Mutating a minibinder against L-rhamnose mutarotase

The target was L-rhamnose mutarotase from Staphylococcaceae.

Target sequence: MNKIANVMYVKKGCYEEYKKRHDLIWPEMKEMLKNHGVSNYHIYLNEKNGELFTVLDIENQSLYSEIANHKICQEWWDYMADIMYVNSDNSPKYQLLKEVFFLE

Starting binder sequence: SNLRRYRRYNAAAERAYRALRRGGDGARAARRELTRIHRKFPHLGASIAQLGLEDPRISPRDRAFFRRLLRDYRRVIRS

The predicted pose of the binder on its target:
């Protein structure tokens, strides 16, 4: 089990909408994430600037990488694109974060 | 725009869900509204149904209603 962290960006004025959409995450989207080895998925919002810090566990990188090709993931990106900063294919703009400390 | 449309669907679903939790005279209209939302936006309908099945305050009748929505959703996403 590997841990990943990254940052994404939600548009100003859309913070409550972002939370509401995730409170009602689609069952197929949730099931797809679980079937691709994702667990303990946390998203933290910095309300000063719209940064969305994600931390999640993945079973392995190969399985995780397949998520982007799944139809439900692409539909979720299209759904979320109006409130996030996105690439041309509607995938979220993101930066992978480096772990610099762990305490067991 | 899509933002306004999605906000309206989400708001309508929240109102209908709260009406189901309250019970009484509004429950039938709430189930009709959730059926309408489910037809237009099956992913959201399925989300509400799953929330309802995890909520201990939901009646046996409404639990059965939510199970039907999830069965219909699973059929739709397979086609």
């Amino acid at each position: 089990m590997n841990k990943i962290a990254n940052v994404m960006y939600v548009k100003k004025g859309c913070y409550e909408e972002y939370k509401k959409r995730h409170d009602l995450i689609w069952p197929e989207m949730k099931e797809m994430l679980k079937n691709h080895g994702v667990s303990n998925y946390h998203i933290y919002l910095n309300e000063k600037n719209g940064e969305l810090f994600t931390v999640l566990d993945i079973e392995n990188q190969s399985l995780y990488s397949e998520i982007a090709n799944h139809k439900i993931c692409q539909e979720w990106w299209d759904y979320m694109a109006d409130i996030m900063y996105v690439n041309s294919d509607n995938s979220p703009k993101y930066q992978l974060l480096k772990e610099v400390f762990f305490l067991e | 725009s899509n933002l306004r449309r999605y906000r309206r669907y989400n708001a309508a679903a929240e109102r209908a869900y709260r009406a189901l939790r309250r019970g009484g005279d509004g429950a039938r209209a709430a189930r009709r509204e959730l059926t309408r939302i489910h037809r237009k936006f099956p992913h959201l309908g399925a989300s509400i149904a799953q929330l309802g099945l995890e909520d201990p305050r939901i009646s046996p009748r409404d639990r059965a209603f939510f199970r039907r929505l999830l069965r219909d959703y699973r059929r739709v996403i397979r086609s």

All structures and effects on binding described here came from computational prediction, not from laboratory measurement.

For the variant with S to N at position 47, predicted binding deteriorated sharply. In the binder's third helix, S47 had packed against the target's L24 and hydrogen-bonded to the backbone of target L24 and I25. The variant could not be placed reliably on the target, perhaps because a site so close to the backbone had no room for an amide. The parent sequence, the best design so far, was kept.

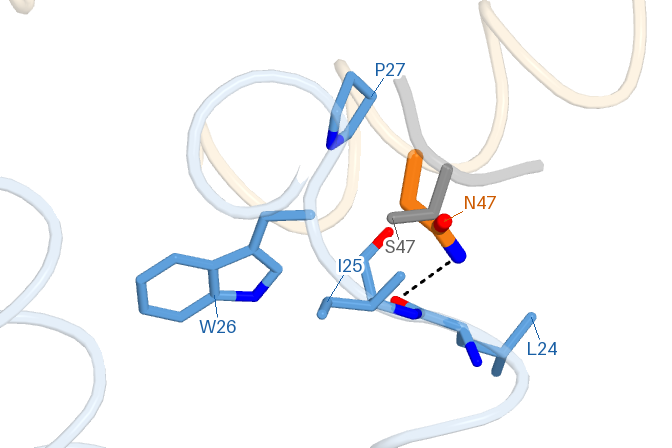
S to N at binder position 47 beside target L24, I25, W26 and P27, with the old side chain gray, the new one orange and target residues blue. The close-ups each come from a single predicted structure, whose polar contacts are dashed; some don't hold up in repeat predictions, and the text doesn't count them.

Combining A to I at position 46 with S to D at position 47 made the binder much worse in the prediction. Binder A46 had rested on the target's P27, and the variant had no dependable bound arrangement. Isoleucine added bulk, while aspartate brought a charge near backbone carbonyls, so either could have been responsible. Neither was retained.

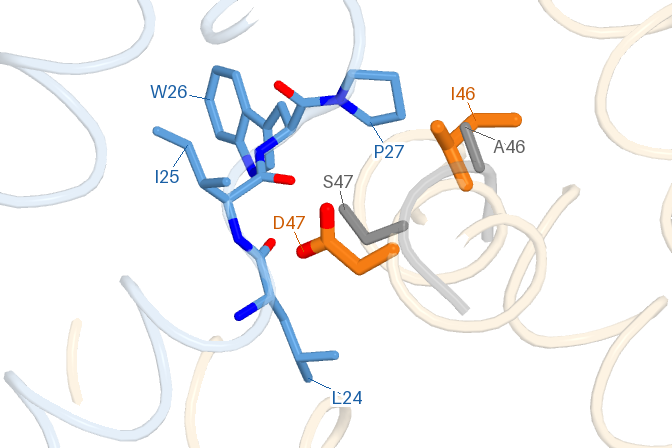
A to I at position 46 and S to D at position 47, overlaid on the parent pose near target L24, I25, W26 and P27.

After H to F at position 43 and S to T at position 47, the binder was predicted to bind far more loosely. H43, also in the binder's third helix, had packed against the target's W26 and hydrogen-bonded to its E75. Phenylalanine cannot form that bond, and threonine adds a methyl group beside the hydroxyl. With the variant's placement uncertain, the two effects could not be separated, and both mutations were dropped.

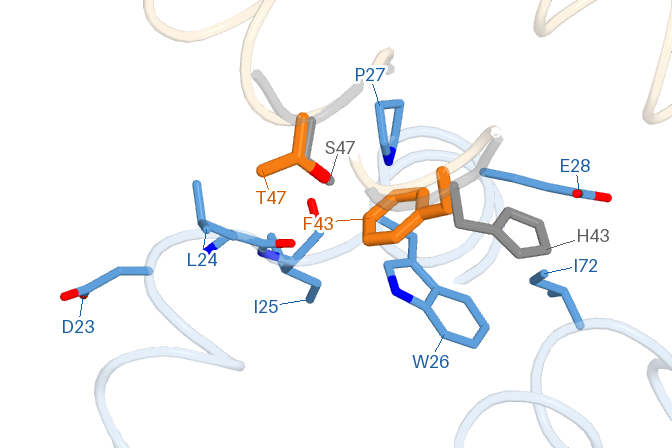
H to F at position 43 and S to T at position 47, overlaid on the parent pose near target L24, I25, W26 and I72.

In the variant with only A to I at position 46, the predicted interaction was greatly weakened, and no convincing complex emerged. This mutation was therefore harmful even with binder S47 intact. The space against the target's P27 apparently admitted a methyl group but not a large branched side chain. Alanine stayed.

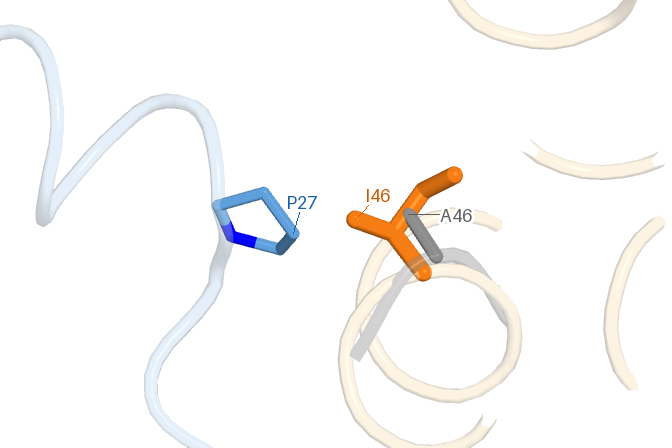
A to I at position 46, overlaid on the parent pose beside target P27.

The variant with H to W at position 43 fell far below the parent sequence in predicted binding and had no well-defined position on the target. Tryptophan, like histidine, can donate a hydrogen bond, but its larger ring system may have been unable to fit against target W26 while reaching target E75. Histidine was kept.

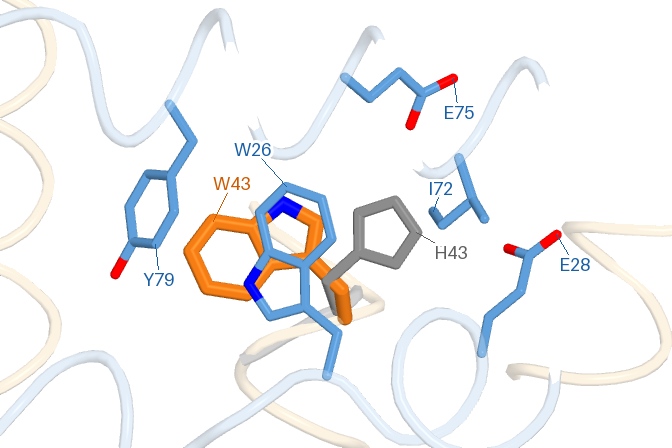
H to W at position 43, overlaid on the parent pose near target W26, I72, E75 and Y79.

With E to K at position 14 and S to H at position 47 in place, the binder was predicted to do much worse than the parent sequence. E14, in the binder's first helix, had only grazed the target's K20. Lysine there might have been repelled, and histidine might have crowded the target's L24, but the modelled complex was too uncertain to tell. Both were discarded.

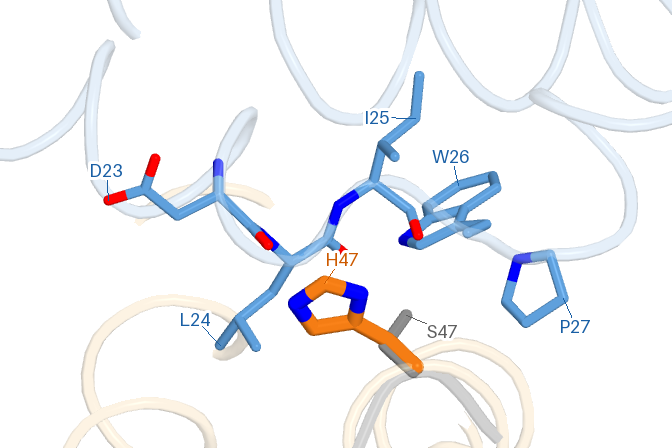
S to H at position 47, overlaid on the parent pose near target L24, I25, W26 and P27.

For the variant with R to Y at position 7 and S to A at position 47, predicted binding remained about the same. Binder R7 had brushed the target's G13, C14 and E17, whereas tyrosine packed against E17. Alanine kept the contact with target L24 but gave up the backbone hydrogen bonds, and binder Y73 lost its bond to the backbone of target E28. Small size may thus have mattered more than the hydroxyl at position 47, although the tyrosine could have masked a cost. The parent sequence was unchanged.

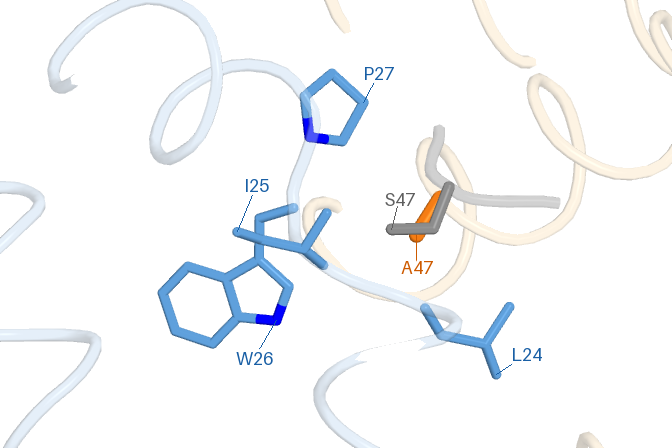
S to A at position 47 beside target L24, I25, W26 and P27.

L to F at position 3, together with I to V at position 48, made little difference to predicted binding. Near the binder's amino terminus, phenylalanine packed against the target's D82 as leucine had, though without the backbone hydrogen bond. Valine preserved the contact that isoleucine had made with target L24. Binder Y73 again lost its bond to the backbone of target E28. These hydrophobic exchanges seemed tolerable as a pair but were not carried forward.

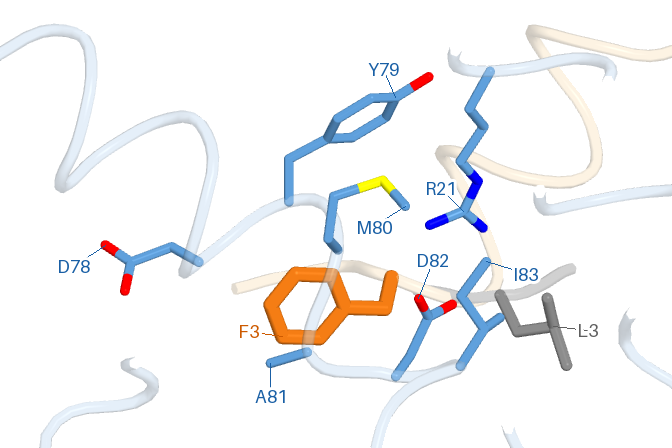
L to F at position 3 near target R21, Y79, D82 and I83.

After N to Q at position 10, the binder was predicted to bind more loosely. N10, in the binder's first helix, had hydrogen-bonded to the target's E17. Glutamine carries the same amide farther out, which may have spoiled that geometry without adding any charge attraction. Its contacts could not be established, and the mutation was set aside.

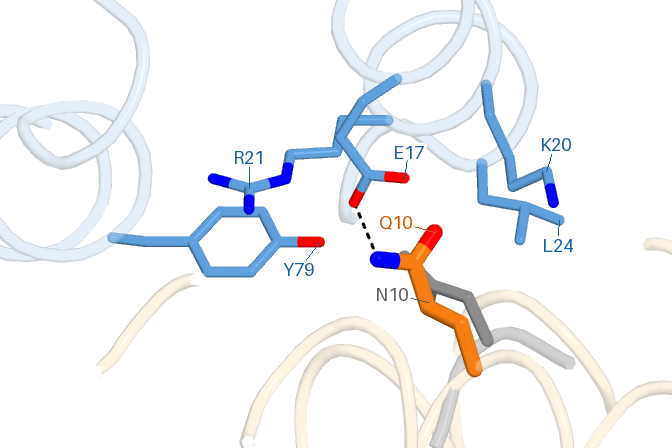
N to Q at position 10 near target E17, K20, R21 and L24.

In the variant with N to D at position 10 and Q to M at position 50, the predicted interaction was weakened, and the binder's placement was unclear. Aspartate would have faced the like charge of target E17. Q50, in the binder's third helix, had packed on target P27 and hydrogen-bonded to target K30, a bond for which methionine is poorly suited. Either could explain the loss, and neither was kept.

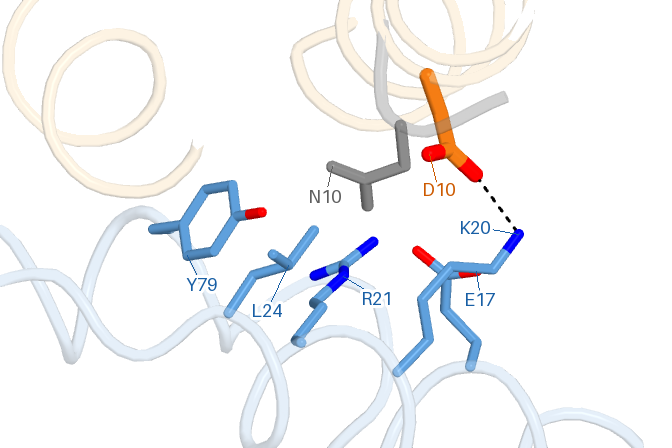
N to D at position 10 near target E17, K20, R21 and L24.

The variant with F to M at position 41 underperformed the parent sequence in predicted binding. From a binder loop, F41 had packed against the target's W26 and Y79. Flexible methionine may have matched these aromatic rings less well, although the variant gave no trustworthy structure to show it. Phenylalanine remained.

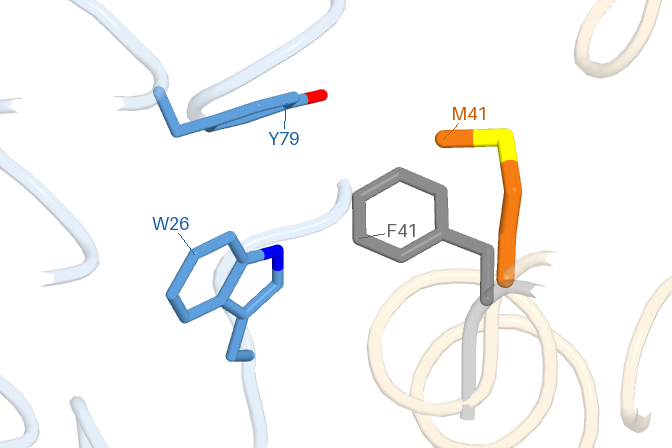
F to M at position 41 beside target W26 and Y79.

With F to I at position 41, the binder was predicted to trail the parent sequence by a wide margin, again without a settled bound structure. Hydrophobicity alone was evidently insufficient beside target W26 and Y79, and branching close to the backbone may have suited the binder's loop poorly. This mutation was also left behind.

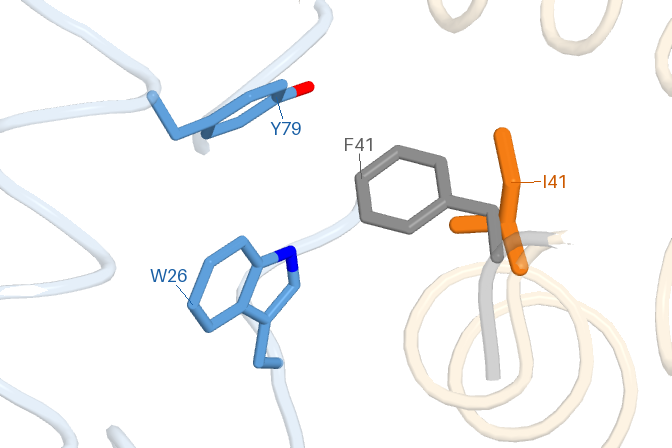
F to I at position 41 beside target W26 and Y79.

For the variant with N to R at position 10, predicted binding improved. Arginine replaced the hydrogen bond to target E17 with a salt bridge and packed against target K20 and L24. Its reach and charge apparently outweighed the nearby positive charges of target K20 and R21. Elsewhere, binder R7 formed a salt bridge with target E17, binder E54 formed one with target K30, and binder L70 met target P27. Binder F41 lost its packing on target W26 and Y79, and binder H43 its bond to target E75. This variant became the parent sequence.

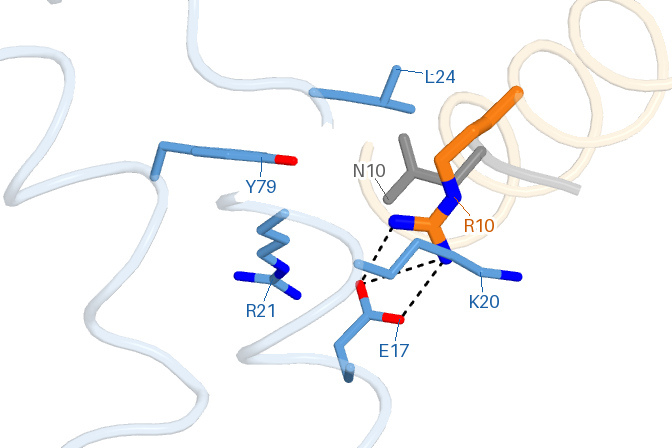
N to R at position 10 near target E17, K20, R21 and L24.

A to S at position 46 made the binder worse in the prediction. Serine still packed against the target's P27, so the contacts offered no clear explanation. A hydroxyl may simply have been unwelcome beside the nonpolar proline ring. The mutation was not retained.

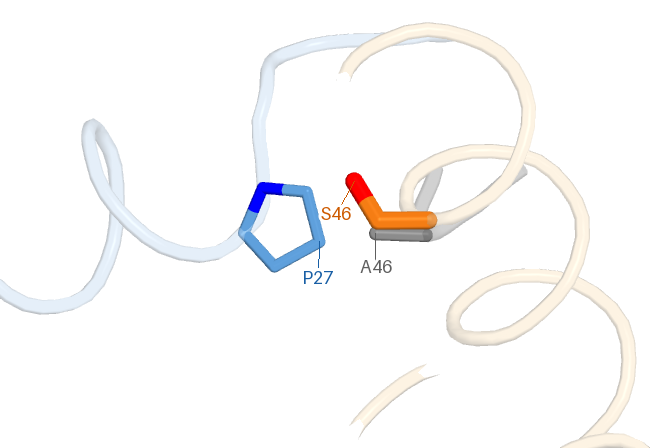
A to S at position 46 beside target P27.

After Y to F at position 73, the binder was expected to bind much more loosely and could no longer be positioned with confidence. Y73, in the binder's fourth helix, had packed against the target's P27 and E28. The mutation removed only a hydroxyl, but its hydrogen bond to the target backbone was already absent in this parent, so the contacts did not account for so large a loss. Tyrosine was kept.

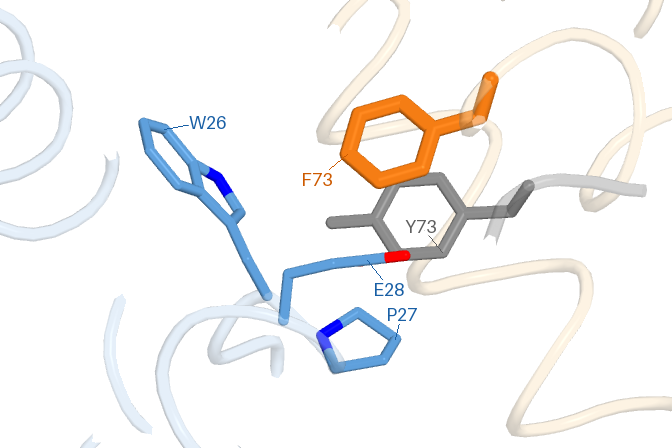
Y to F at position 73 near target W26, P27 and E28.

In the variant with Y to V at position 6, the predicted interaction was greatly strengthened. In the parent's first helix, Y6 had both packed against and hydrogen-bonded to the target's Y79, whereas valine kept only the packing. Binder N2 now packed against and hydrogen-bonded to target D82, and binder L3 reached target E17. Binder R7 was no longer close to the like charge of target R21, though binder E54 lost its salt bridge to target K30. The smaller side chain may have let the helix settle more favorably. This variant became the parent sequence.

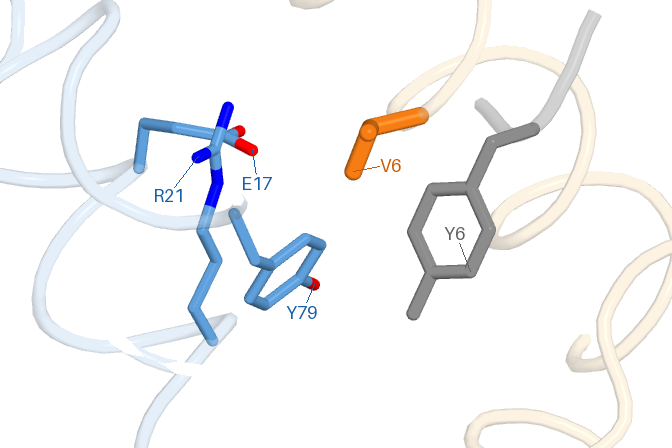
Y to V at position 6 near target E17, R21 and Y79.

The variant with F to R at position 41 and A to G at position 46 outperformed the parent sequence in predicted binding. Binder F41 had by then regained its packing on target Y79, but arginine made no lasting target contact, and glycine only skimmed target P27. Binder I48 also left target L24. In exchange, binder E54 recovered its salt bridge to target K30, binder Y73 bonded again to the backbone of target E28, and binder R74 packed against that glutamate. Less bulk at position 46 may have allowed this shift, but neither mutation was tested alone. Both were carried forward.

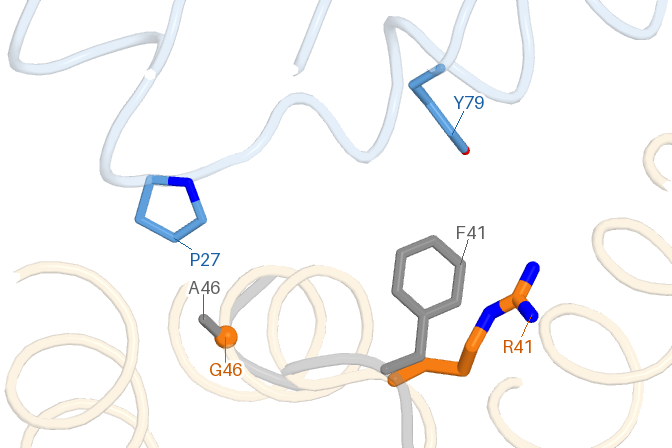
F to R at position 41 and A to G at position 46 near target Y79 and P27.

With Q to V at position 50 and R to K at position 74, the binder roughly matched the parent sequence in the prediction. Valine kept the packing on target P27 but lost the hydrogen bond to target K30, and binder E54 lost its salt bridge to that lysine. Binder R74 had packed against target E28 and formed a salt bridge with it, whereas lysine made only glancing contact with target E28 and E31. These polar contacts seemed dispensable here, but the parent sequence was retained.

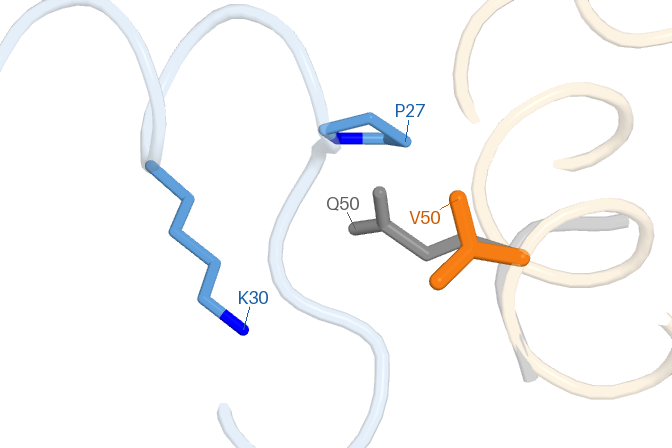
Q to V at position 50 beside target P27 and K30.

The best design overall carried Y to V at position 6, N to R at position 10, F to R at position 41 and A to G at position 46. It was predicted to bind far better than the starting binder, with a confidently modelled interface.

Final binder sequence: SNLRRVRRYRAAAERAYRALRRGGDGARAARRELTRIHRKRPHLGGSIAQLGLEDPRISPRDRAFFRRLLRDYRRVIRS

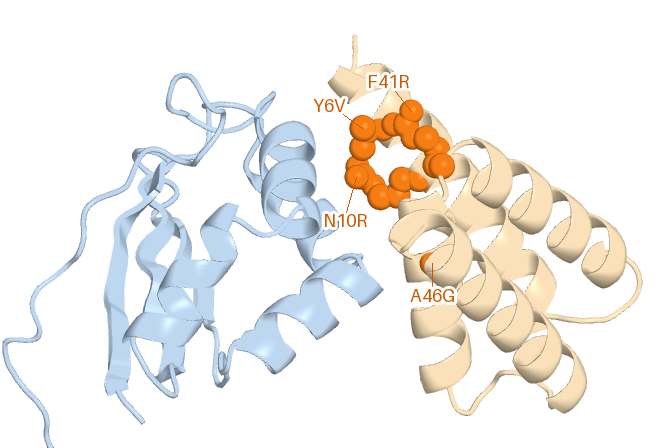
The final complex, with the target pale blue, the binder pale orange and side chains that differ from the start shown as orange spheres.

Taken together, the predictions favored a close fit to the target's stretch from L24 to E28. The binder needed small residues there: serine at position 47, or possibly alanine, and alanine or glycine at position 46. Histidine at position 43 suited target W26 and E75, and tyrosine at position 73 suited target P27 and E28. Binder Q50, E54, L70, R74, I77 and R78 completed the contacts with target P27, E28 and K30, although positions 50 and 74 tolerated a joint change. Along the binder's first helix, the predictions favored arginine at position 10, joining R7 against target E17, and compact valine at position 6 against target Y79, with binder N2 and L3 meeting target D82.

The predictions disfavored larger side chains at positions 46 and 47, tryptophan at 43, glutamine at 10 and phenylalanine at 73. At position 41, methionine and isoleucine were poor replacements in the starting binder, while arginine was favored only as tested, in a later parent and alongside glycine at position 46.